The binder covered a surface of a RES domain-containing protein from Bacteroidota that ran from the edge of a group of strands, across a helix, and onto neighbouring loops. The binder was a 67-residue minibinder with three helices.

Target: MLVYRIAHKKYADSLFASGLEGRWNSEGKKVLYTAESISLAYLETMNYRKGMGYNDDFRIMIIKLPQTDFSMVSSAELPSDWRDFRNYHECQKIGDRWFDDTKNLALKVPSAVVPENYNVIINTLHQDYNKVKLIEVLPFHPDERLEKIIKKYKDN

Starting binder: SEFSEFIAEFLSTEGGEDMLRDLAELLKILLKLLRRYKNDPEIAREIRKNIKVVISMMQEVIRLMKQ

Computed backbone of the complex, before any changes:
Amino acid sequence: MLVYRIAHKKYADSLFASGLEGRWNSEGKKVLYTAESISLAYLETMNYRKGMGYNDDFRIMIIKLPQTDFSMVSSAELPSDWRDFRNYHECQKIGDRWFDDTKNLALKVPSAVVPENYNVIINTLHQDYNKVKLIEVLPFHPDERLEKIIKKYKDN
Amino acid sequence: SEFSEFIAEFLSTEGGEDMLRDLAELLKILLKLLRRYKNDPEIAREIRKNIKVVISMMQEVIRLMKQ
């Protein structure tokens, strides 16, 4: 099974987990956040607040998981406000429980961006973590010629 | 499609040309990977699934830009 992550080139050459808190983990619980598809990874990491689209500082990581059972979270189990960035608490309870019991290598959770799609959270302390492989690290080089042409028409 | 609402919301605040440029690059990457992994049926199948979704997203962006 393949899972996907888009990361800054400084972090893209390894499967390092910092232990920084996220929606599904409390501080100190070393997990990797991935997406079930490259399209979901793209939509989740799109930064349109500052600069347009991606630049050559980003890498597409393709990660191969071993054949494994997943723990899974249904959106029906979640409070109605689970997608609010200020309300990680209930999601973190679920993720921490999965992390601490260490039964399954991966947890499938709804995406806060596209809830019909799944992120795949990986427990870096699981006994099968050594079977998780970073198989590709690819530069993201959008066609600058097409962007320049479009920009010229917009500016005029 | 499952991405239609998110694409429509994005295009109401941003330019669709930038999204098309990014999706075109993703498609080029996936096609290159498909050739690289042609002898690995499991990996090739996963890459083909991703290609199908990227194409569908490009079609949806184009459709919404014509509105």
């Amino acid at each position: 099974m393949l899972v996907y992550r888009i990361a800054h080139k400084k972090y893209a050459d390894s499967l390092f987990a910092s232990g920084l808190e996220g929606r599904w983990n409390s501080e100190g619980k070393k997990v990797l956040y991935t997406a079930e598809s490259i399209s979901l990874a793209y939509l989740e990491t799109m930064n349109y607040r500052k600069g347009m689209g991606y630049n050559d500082d980003f890498r597409i990581m393709i990660i191969k998981l071993p054949q494994t059972d997943f723990s899974m979270v249904s959106s029906a189990e979640l409070p109605s406000d689970w997608r609010d960035f200020r309300n990680y608490h209930e999601c973190q309870k679920i993720g921490d429980r999965w992390f601490d019991d260490t039964k399954n290598l991966a947890l499938k959770v709804p995406s806060a961006v596209v809830p019909e799609n799944y992120n795949v959270i990986i427990n870096t302390l699981h006994q099968d973590y050594n079977k998780v492989k970073l198989i590709e690290v690819l530069p993201f080089h959008p066609d600058e010629r097409l962007e320049k042409i479009i920009k010229k028409y917009k500016d005029n | 499609s499952e991405f239609s609402e998110f694409i429509a919301e994005f295009l109401s605040t941003e330019g669709g040309e930038d999204m098309l440029r990014d999706l075109a690059e993703l498609l080029k990457i996936l096609l290159k990977l498909l050739r690289r992994y042609k002898n690995d049926p499991e990996i090739a199948r996963e890459i083909r699934k991703n290609i199908k979704v990227v194409i569908s997203m490009m079609q949806e962006v184009i459709r919404l830009m014509k509105q």

At the outset, the binder's first helix lay near the target's Leu43, Met46 and Val113. Its second ran past the target's Tyr42, Phe140 and Ile38 toward Glu136, and its third reached the target's first strand. All structures and changes in binding were computed, and none was checked by experiment.

Each trial applied swaps to the best design so far and was compared with it. Swapped residues belong to the binder, and the partners they touch belong to the target.

## Trial 1: F3V/E17Y

Phe3, in the first helix, rested against the target's Leu43, Val114 and Asn117, while Glu17, in the second, touched Ile150. Per the model, F3V/E17Y probably did not alter affinity. Val3 only grazed the old patch, whereas Tyr17 extended to the target's Lys151 and Lys154. A loss at one site may have offset a gain at the other. The starting design stayed.

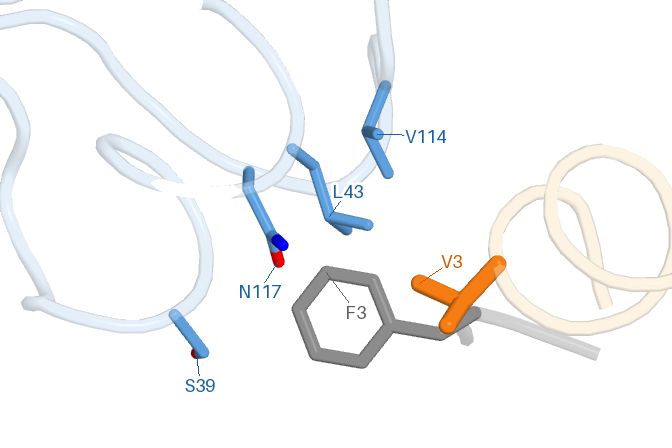
F3V beside the target's Leu43, Val114 and Asn117, with the old side chain gray, the new one orange and target residues blue. The close-ups each come from a single predicted structure, whose polar contacts are dashed; the description keeps to bonds found in a majority of the models.

## Trial 2: T13E/E14W

Neither Thr13 nor Glu14, both in the first helix, had a lasting partner. T13E/E14W appeared to improve predicted binding and was kept. Glu13 still touched nothing, but Trp14 lay against the target's Lys50 and Gly51 and hydrogen-bonded to the Lys50 backbone. A large ring reaching an unused loop was the likelier cause, although it was not tested alone.

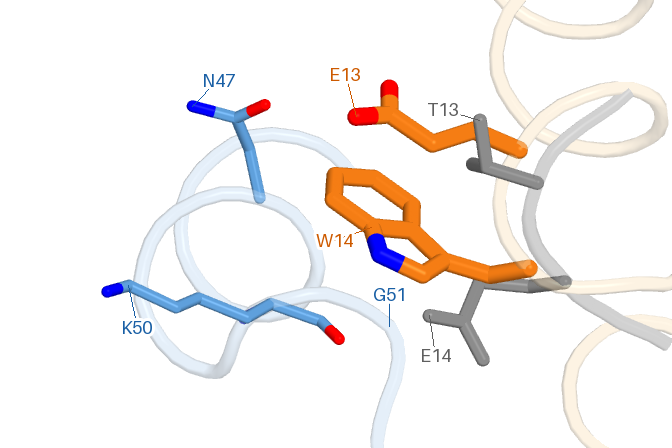
T13E/E14W near the target's Asn47, Lys50 and Gly51, with the old binder laid onto the new pose.

## Trial 3: E2P/M65K

Glu2, at the binder's flexible tip, hydrogen-bonded to the target's Asn117, and Met65, in the third helix, touched Lys154. The modelled complex bearing E2P/M65K was likely no different in tightness. Pro2 merely brushed the target and Lys65 had no stable contact, suggesting that these outlying interactions mattered little. The swaps were dropped.

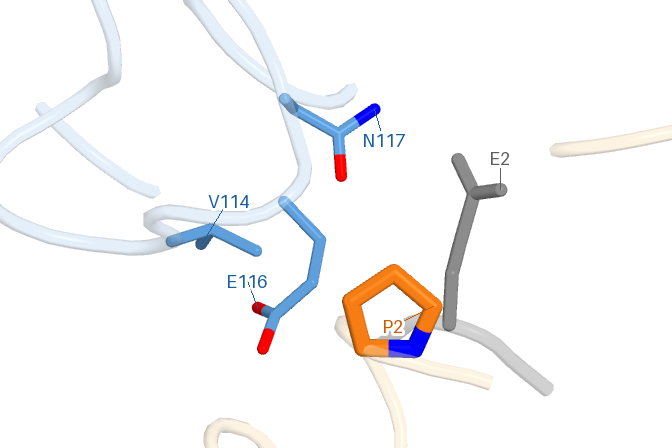
E2P near the target's Val114, Glu116 and Asn117.

## Trial 4: L23F/E46Q

Leu23, in the second helix, sat against the target's Tyr42, and Glu46, in the third, against Leu2. L23F/E46Q brought a large predicted impairment and was discarded. Phe23 still met Tyr42, and Gln46 added contact with the target's Met1 and a hydrogen bond to the Leu2 backbone. However, the binder shifted, and its Trp14 lost Lys50. The bulkier ring may have forced the move, but the lost charge could also have mattered.

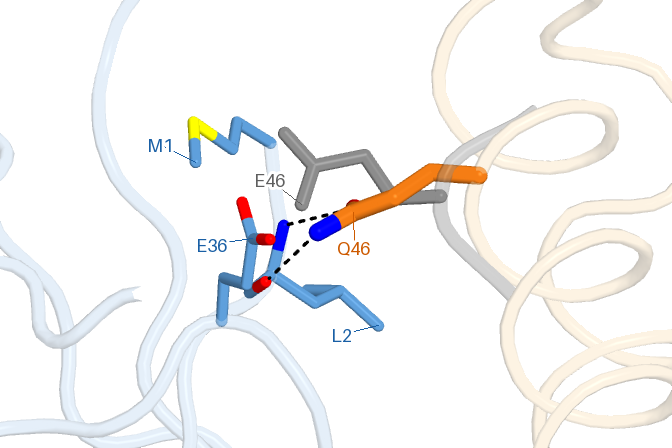
E46Q near the target's Met1, Leu2 and Glu36, with the old binder laid onto the new pose.

## Trial 5: E2M/D18N/K28N/M57R

Glu2 bonded to the target's Asn117. In the second helix, Asp18 bonded to the Gly53 backbone and Lys28 formed a salt bridge with Asp143, while in the third, Met57 covered Ser39 and Leu43. The computed call for E2M/D18N/K28N/M57R was flat, and the set was not kept. Both asparagines lost their partners, Met2 met the target's Pro115 and Glu116, and Arg57 added hydrogen bonds to Ser39 and Asn117. Arginine's long stem preserved methionine's packing, perhaps explaining why it was tolerated.

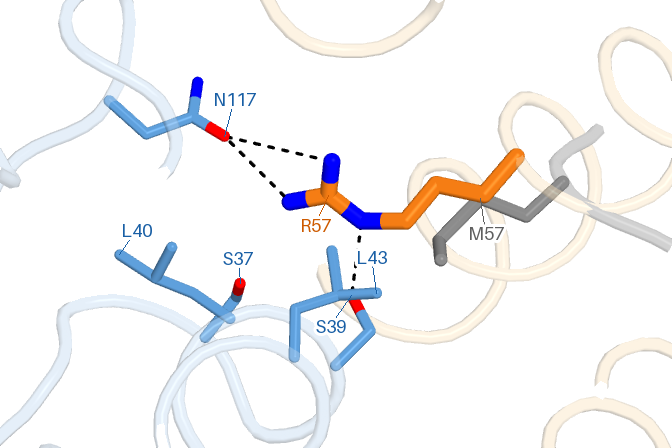
M57R among the target's Ser39, Leu43 and Asn117.

## Trial 6: D18E/L20M

In the second helix, Asp18 hydrogen-bonded to the backbone of the target's Gly53, and Leu20 touched Ile150. According to the model, D18E/L20M probably left affinity unchanged. Glu18 stayed by Gly53 without the bond, and Met20 moved to the target's Leu146. Both swaps preserved the side chain's character, which seemed sufficient here. Neither was carried forward.

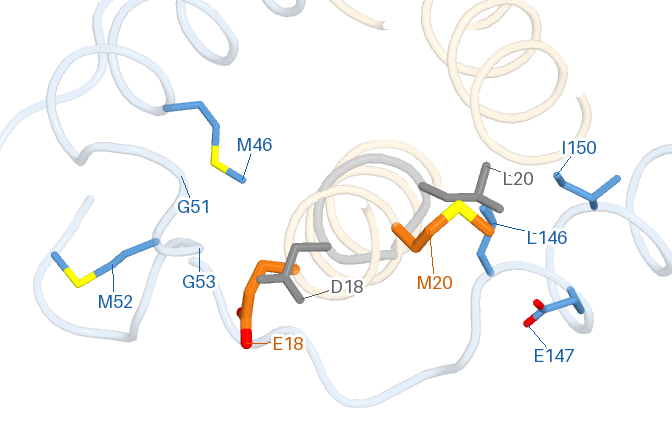
D18E/L20M near the target's Gly53, Leu146 and Ile150.

## Trial 7: E2P/D22L/L33I/V53A

Glu2 bonded to the target's Asn117. In the second helix, Asp22 hydrogen-bonded to Tyr42 and the Tyr54 backbone, and Leu33 lay on Glu136 and Leu138. Val53, in the third, skimmed Ser39. E2P/D22L/L33I/V53A appeared to impair predicted binding severely and was rejected.

The binder moved, bringing Leu22 to the target's Met46 and Leu146, Ile33 to Ile62 and Leu138, and Pro2 to Pro115 and Glu116. Ala53 lost contact. Proline had been tolerated earlier, and leucine cannot make aspartate's hydrogen bonds, so D22L was the leading suspect, though unproven.

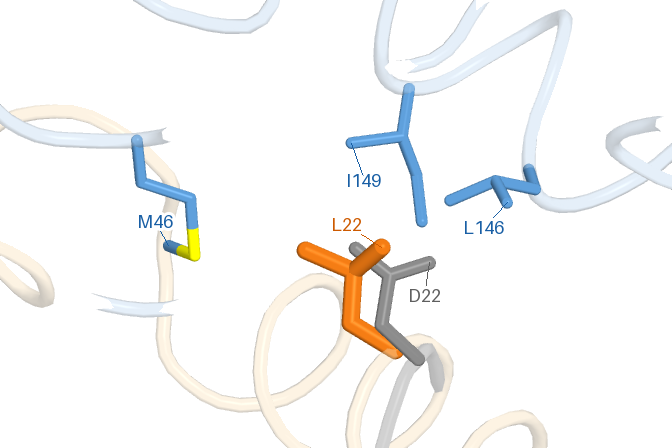
D22L near the target's Met46, Leu146 and Ile149, with the old binder laid onto the new pose.

## Trial 8: S4T/F6I/E25Q/V53I

In the first helix, Ser4 had no partner and Phe6 touched the target's Leu43, Asn47 and Val113. Glu25, in the second, lay along Phe140 and His141, and Val53 skimmed Ser39. The complex bearing S4T/F6I/E25Q/V53I was predicted to be tighter, and this became the best design so far.

Gln25 hydrogen-bonded to the backbone of the target's His141, and its neutral amide may have suited a loop carrying the acidic Asp143 and Glu144. Ile6 kept only Val113, while the binder's Phe10 took over Leu43 and Asn47. Thr4 remained free and Ile53 made only light contact. No swap could be credited alone.

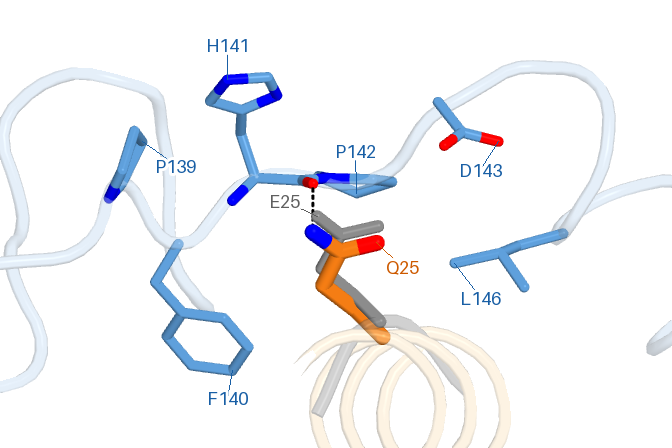
E25Q beside the target's Phe140, His141, Pro142 and Asp143.

## Trial 9: E2I/L23M

Glu2 now only brushed the target's loop around Glu116, and Leu23 rested on Tyr42. E2I/L23M had no net effect on computed binding and was set aside. Ile2 settled against Glu116, while Met23 retained just a light touch on Tyr42. Flexible methionine may have fitted where the rigid phenylalanine of trial 4 did not.

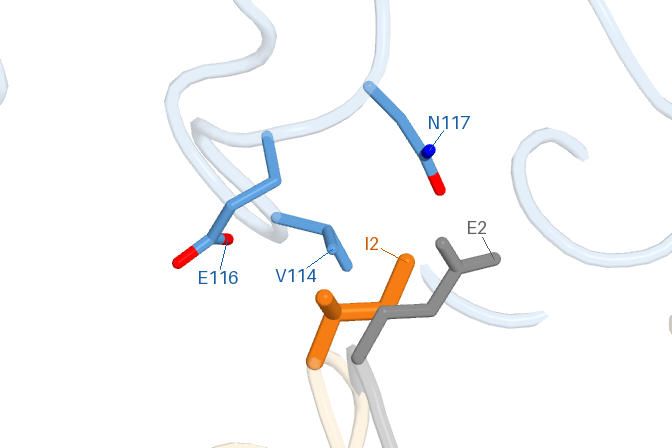
E2I near the target's Val114, Glu116 and Asn117.

## Trial 10: E2H/E17I/L26A/Y37K

Glu2 brushed the same loop, and Glu17 paired with the target's Lys154. Further along the second helix, Leu26 nestled among Ile38, Tyr42 and Phe140, and Tyr37 hydrogen-bonded to Glu136. For E2H/E17I/L26A/Y37K, predicted binding was sharply down, and the swaps were dropped.

Ala26 reached only Phe140, Lys37 just grazed the target's Ile135, and Ile17 gave up the salt bridge. His2 gained hydrogen bonds to the target's Arg83 and Glu116. Emptying a central hydrophobic site was plausibly the greatest cost, though the other losses may have contributed.

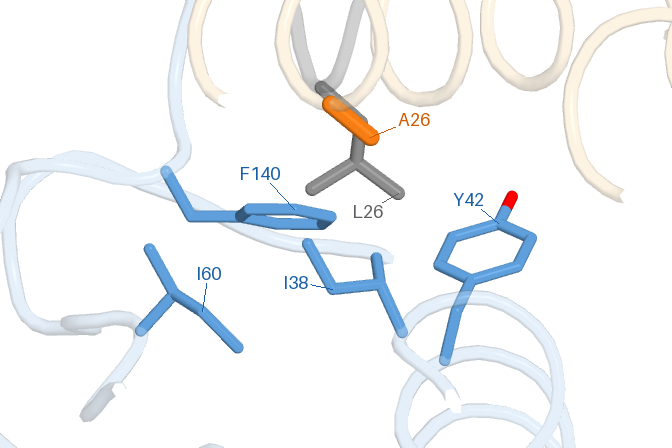
L26A among the target's Ile38, Tyr42, Ile60 and Phe140.

## Trial 11: F10M/L30V

Phe10, in the first helix, covered the target's Leu43, Met46 and Asn47, and Leu30, in the second, touched Ile38. Per the model, F10M/L30V probably made no difference to affinity. Met10 kept the same partners, so an aromatic ring seemed unnecessary, and the shorter Val30 loosened its hold on Ile38 without evident cost. The best design so far stood.

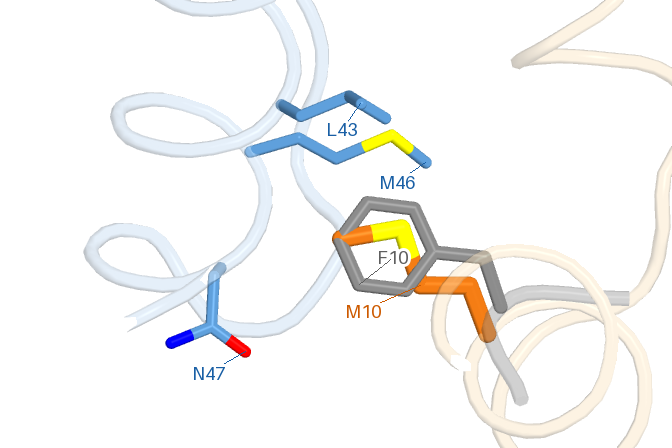
F10M against the target's Leu43, Met46 and Asn47.

## Trial 12: F10Y/L33F/V54I/I62V

Phe10 covered the same patch, and Leu33 lay on the target's Glu136 and Leu138. In the third helix, Val54 skimmed Ser39 and Ile62 touched Tyr153. F10Y/L33F/V54I/I62V appeared to have no effect on modelled binding and was not adopted. Tyr10 added hydrogen bonds to the backbone of the target's Leu43 and Asn47, Phe33 also reached the target's Ile62, and Ile54 sat more firmly on Ser39. Val62 lost contact, and the binder's Arg21 lost its salt bridge to Glu147, so gains and losses may have balanced.

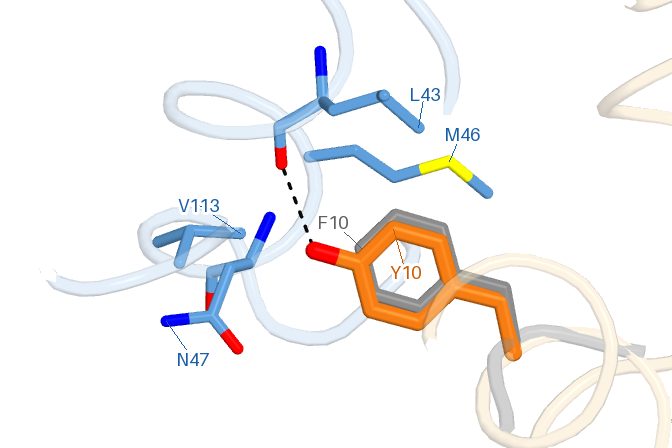
F10Y beside the target's Leu43, Met46 and Asn47.

## Trial 13: D18M/Y37R

Asp18 now only grazed the target's Tyr42, while Tyr37, at the far end of the same helix, hydrogen-bonded to Glu136. With D18M/Y37R, the modelled complex was likely tighter, and both swaps were carried forward. Met18 lay along the target's Asp143 and Arg145. Arg37 formed a salt bridge with Glu136 and a hydrogen bond to the Ile135 backbone. Arginine's long reach and broad charged tip may have achieved what lysine had not in trial 10, although Met18 could share the credit.

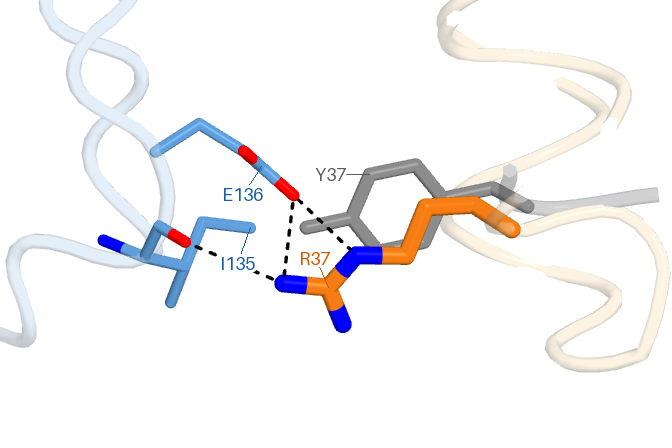
Y37R beside the target's Ile135 and Glu136.

## Trial 14: L26F/E46D

Leu26 sat among the target's Ile38, Tyr42 and Phe140, and Glu46 touched Leu2. What followed from L26F/E46D was a large predicted impairment, and the pair was rejected. Phe26 additionally reached the target's Ile6 and Ile60, and Asp46 bonded to the Leu2 backbone, yet the binder's Phe3 came away from Leu43. The ring may have been too bulky for its site. However, both replacements of Glu46 had now accompanied steep declines, so that position remained suspect too.

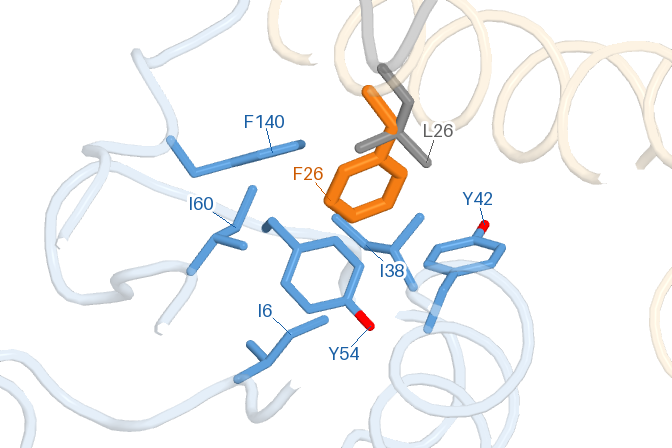
L26F among the target's Ile6, Ile38, Tyr42, Ile60 and Phe140.

## Trial 15: I6E/F10Y/E42K/I53S

Ile6 touched the target's Leu43 and Val113, next to the patch covered by Phe10. In the third helix, Glu42 bonded to the Met1 backbone and paired with Lys64, and Ile53 skimmed Ser37 and Ser39. The model's call for I6E/F10Y/E42K/I53S was that binding was down, so none was kept.

Glu6 placed a charge against the target's Val113 and Val114, and Lys42 lost both partners. Tyr10 and Ser53 hydrogen-bonded to the Leu43 backbone and Ser39, respectively. Since Tyr10 had been tolerated before, the two changes of charge were the likelier causes.

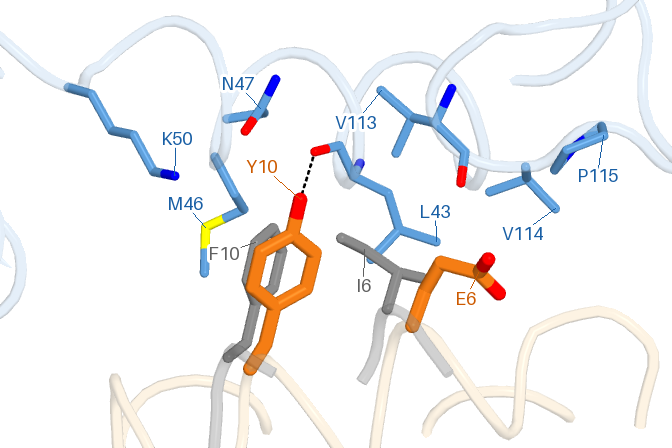
I6E/F10Y near the target's Leu43, Met46, Val113 and Val114.

## Trial 16: W14Y/R37E

Trp14 lay against the target's Lys50 and Arg145, and Arg37 held Ile135 and Glu136. Per the model, W14Y/R37E probably lowered affinity, and it was discarded. The binder shifted: Tyr14 met the target's Met46 and Gly53, Glu37 paired with Lys64, and Met18 lost Asp143 and Arg145. Repulsion from Glu136, the smaller ring, or both may have displaced it.

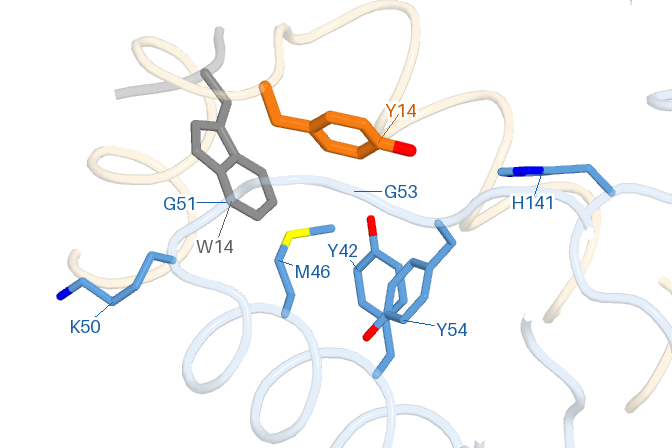
W14Y near the target's Met46, Lys50 and Gly53.

## The resulting design

The best design overall came from trial 13 and carried S4T/F6I/T13E/E14W/D18M/E25Q/Y37R/V53I. It was predicted to bind far better than the start, with a confidently modelled interface.

Final binder: SEFTEIIAEFLSEWGGEMMLRDLAQLLKILLKLLRRRKNDPEIAREIRKNIKIVISMMQEVIRLMKQ

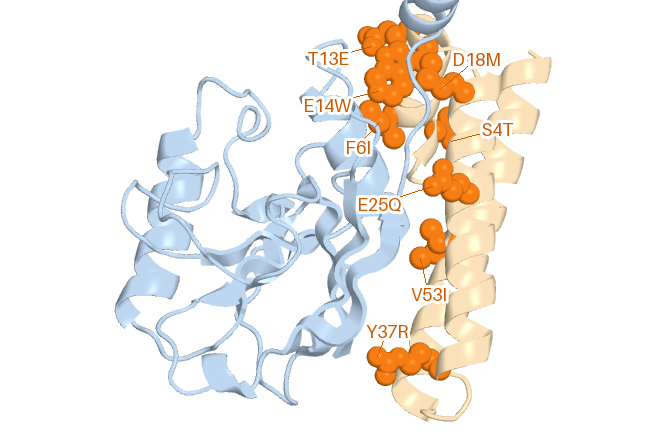
The final complex, with the target pale blue, the binder pale orange and side chains that differ from the start as orange spheres.

Because swaps came in groups, individual preferences remained inferences. At the centre, the predictions favored binder Leu26 among the target's Ile38, Tyr42 and Phe140, with Asp22 hydrogen-bonding to Tyr42 and leucine or methionine at 23. In the binder's first helix, they favored a hydrophobic residue at 6, a large, uncharged one at 10 over the target's Leu43 and Met46, and tryptophan at 14. Binder Met18 and Gln25 suited the target's loop from His141 to Arg145, and Arg37 suited its Glu136. Every best design retained the binder's Glu42, Glu46 and Asn50 against the target's strands, while position 2 tolerated varied side chains.

The predictions argued against shrinking or enlarging binder position 26, removing the polar group at 22, adding a ring at 23, replacing Glu46, putting an acid at 6 or 37, and reversing the charge at 42. They favored side chains matched to their sites in size and charge, since added contacts alone often brought no computed gain.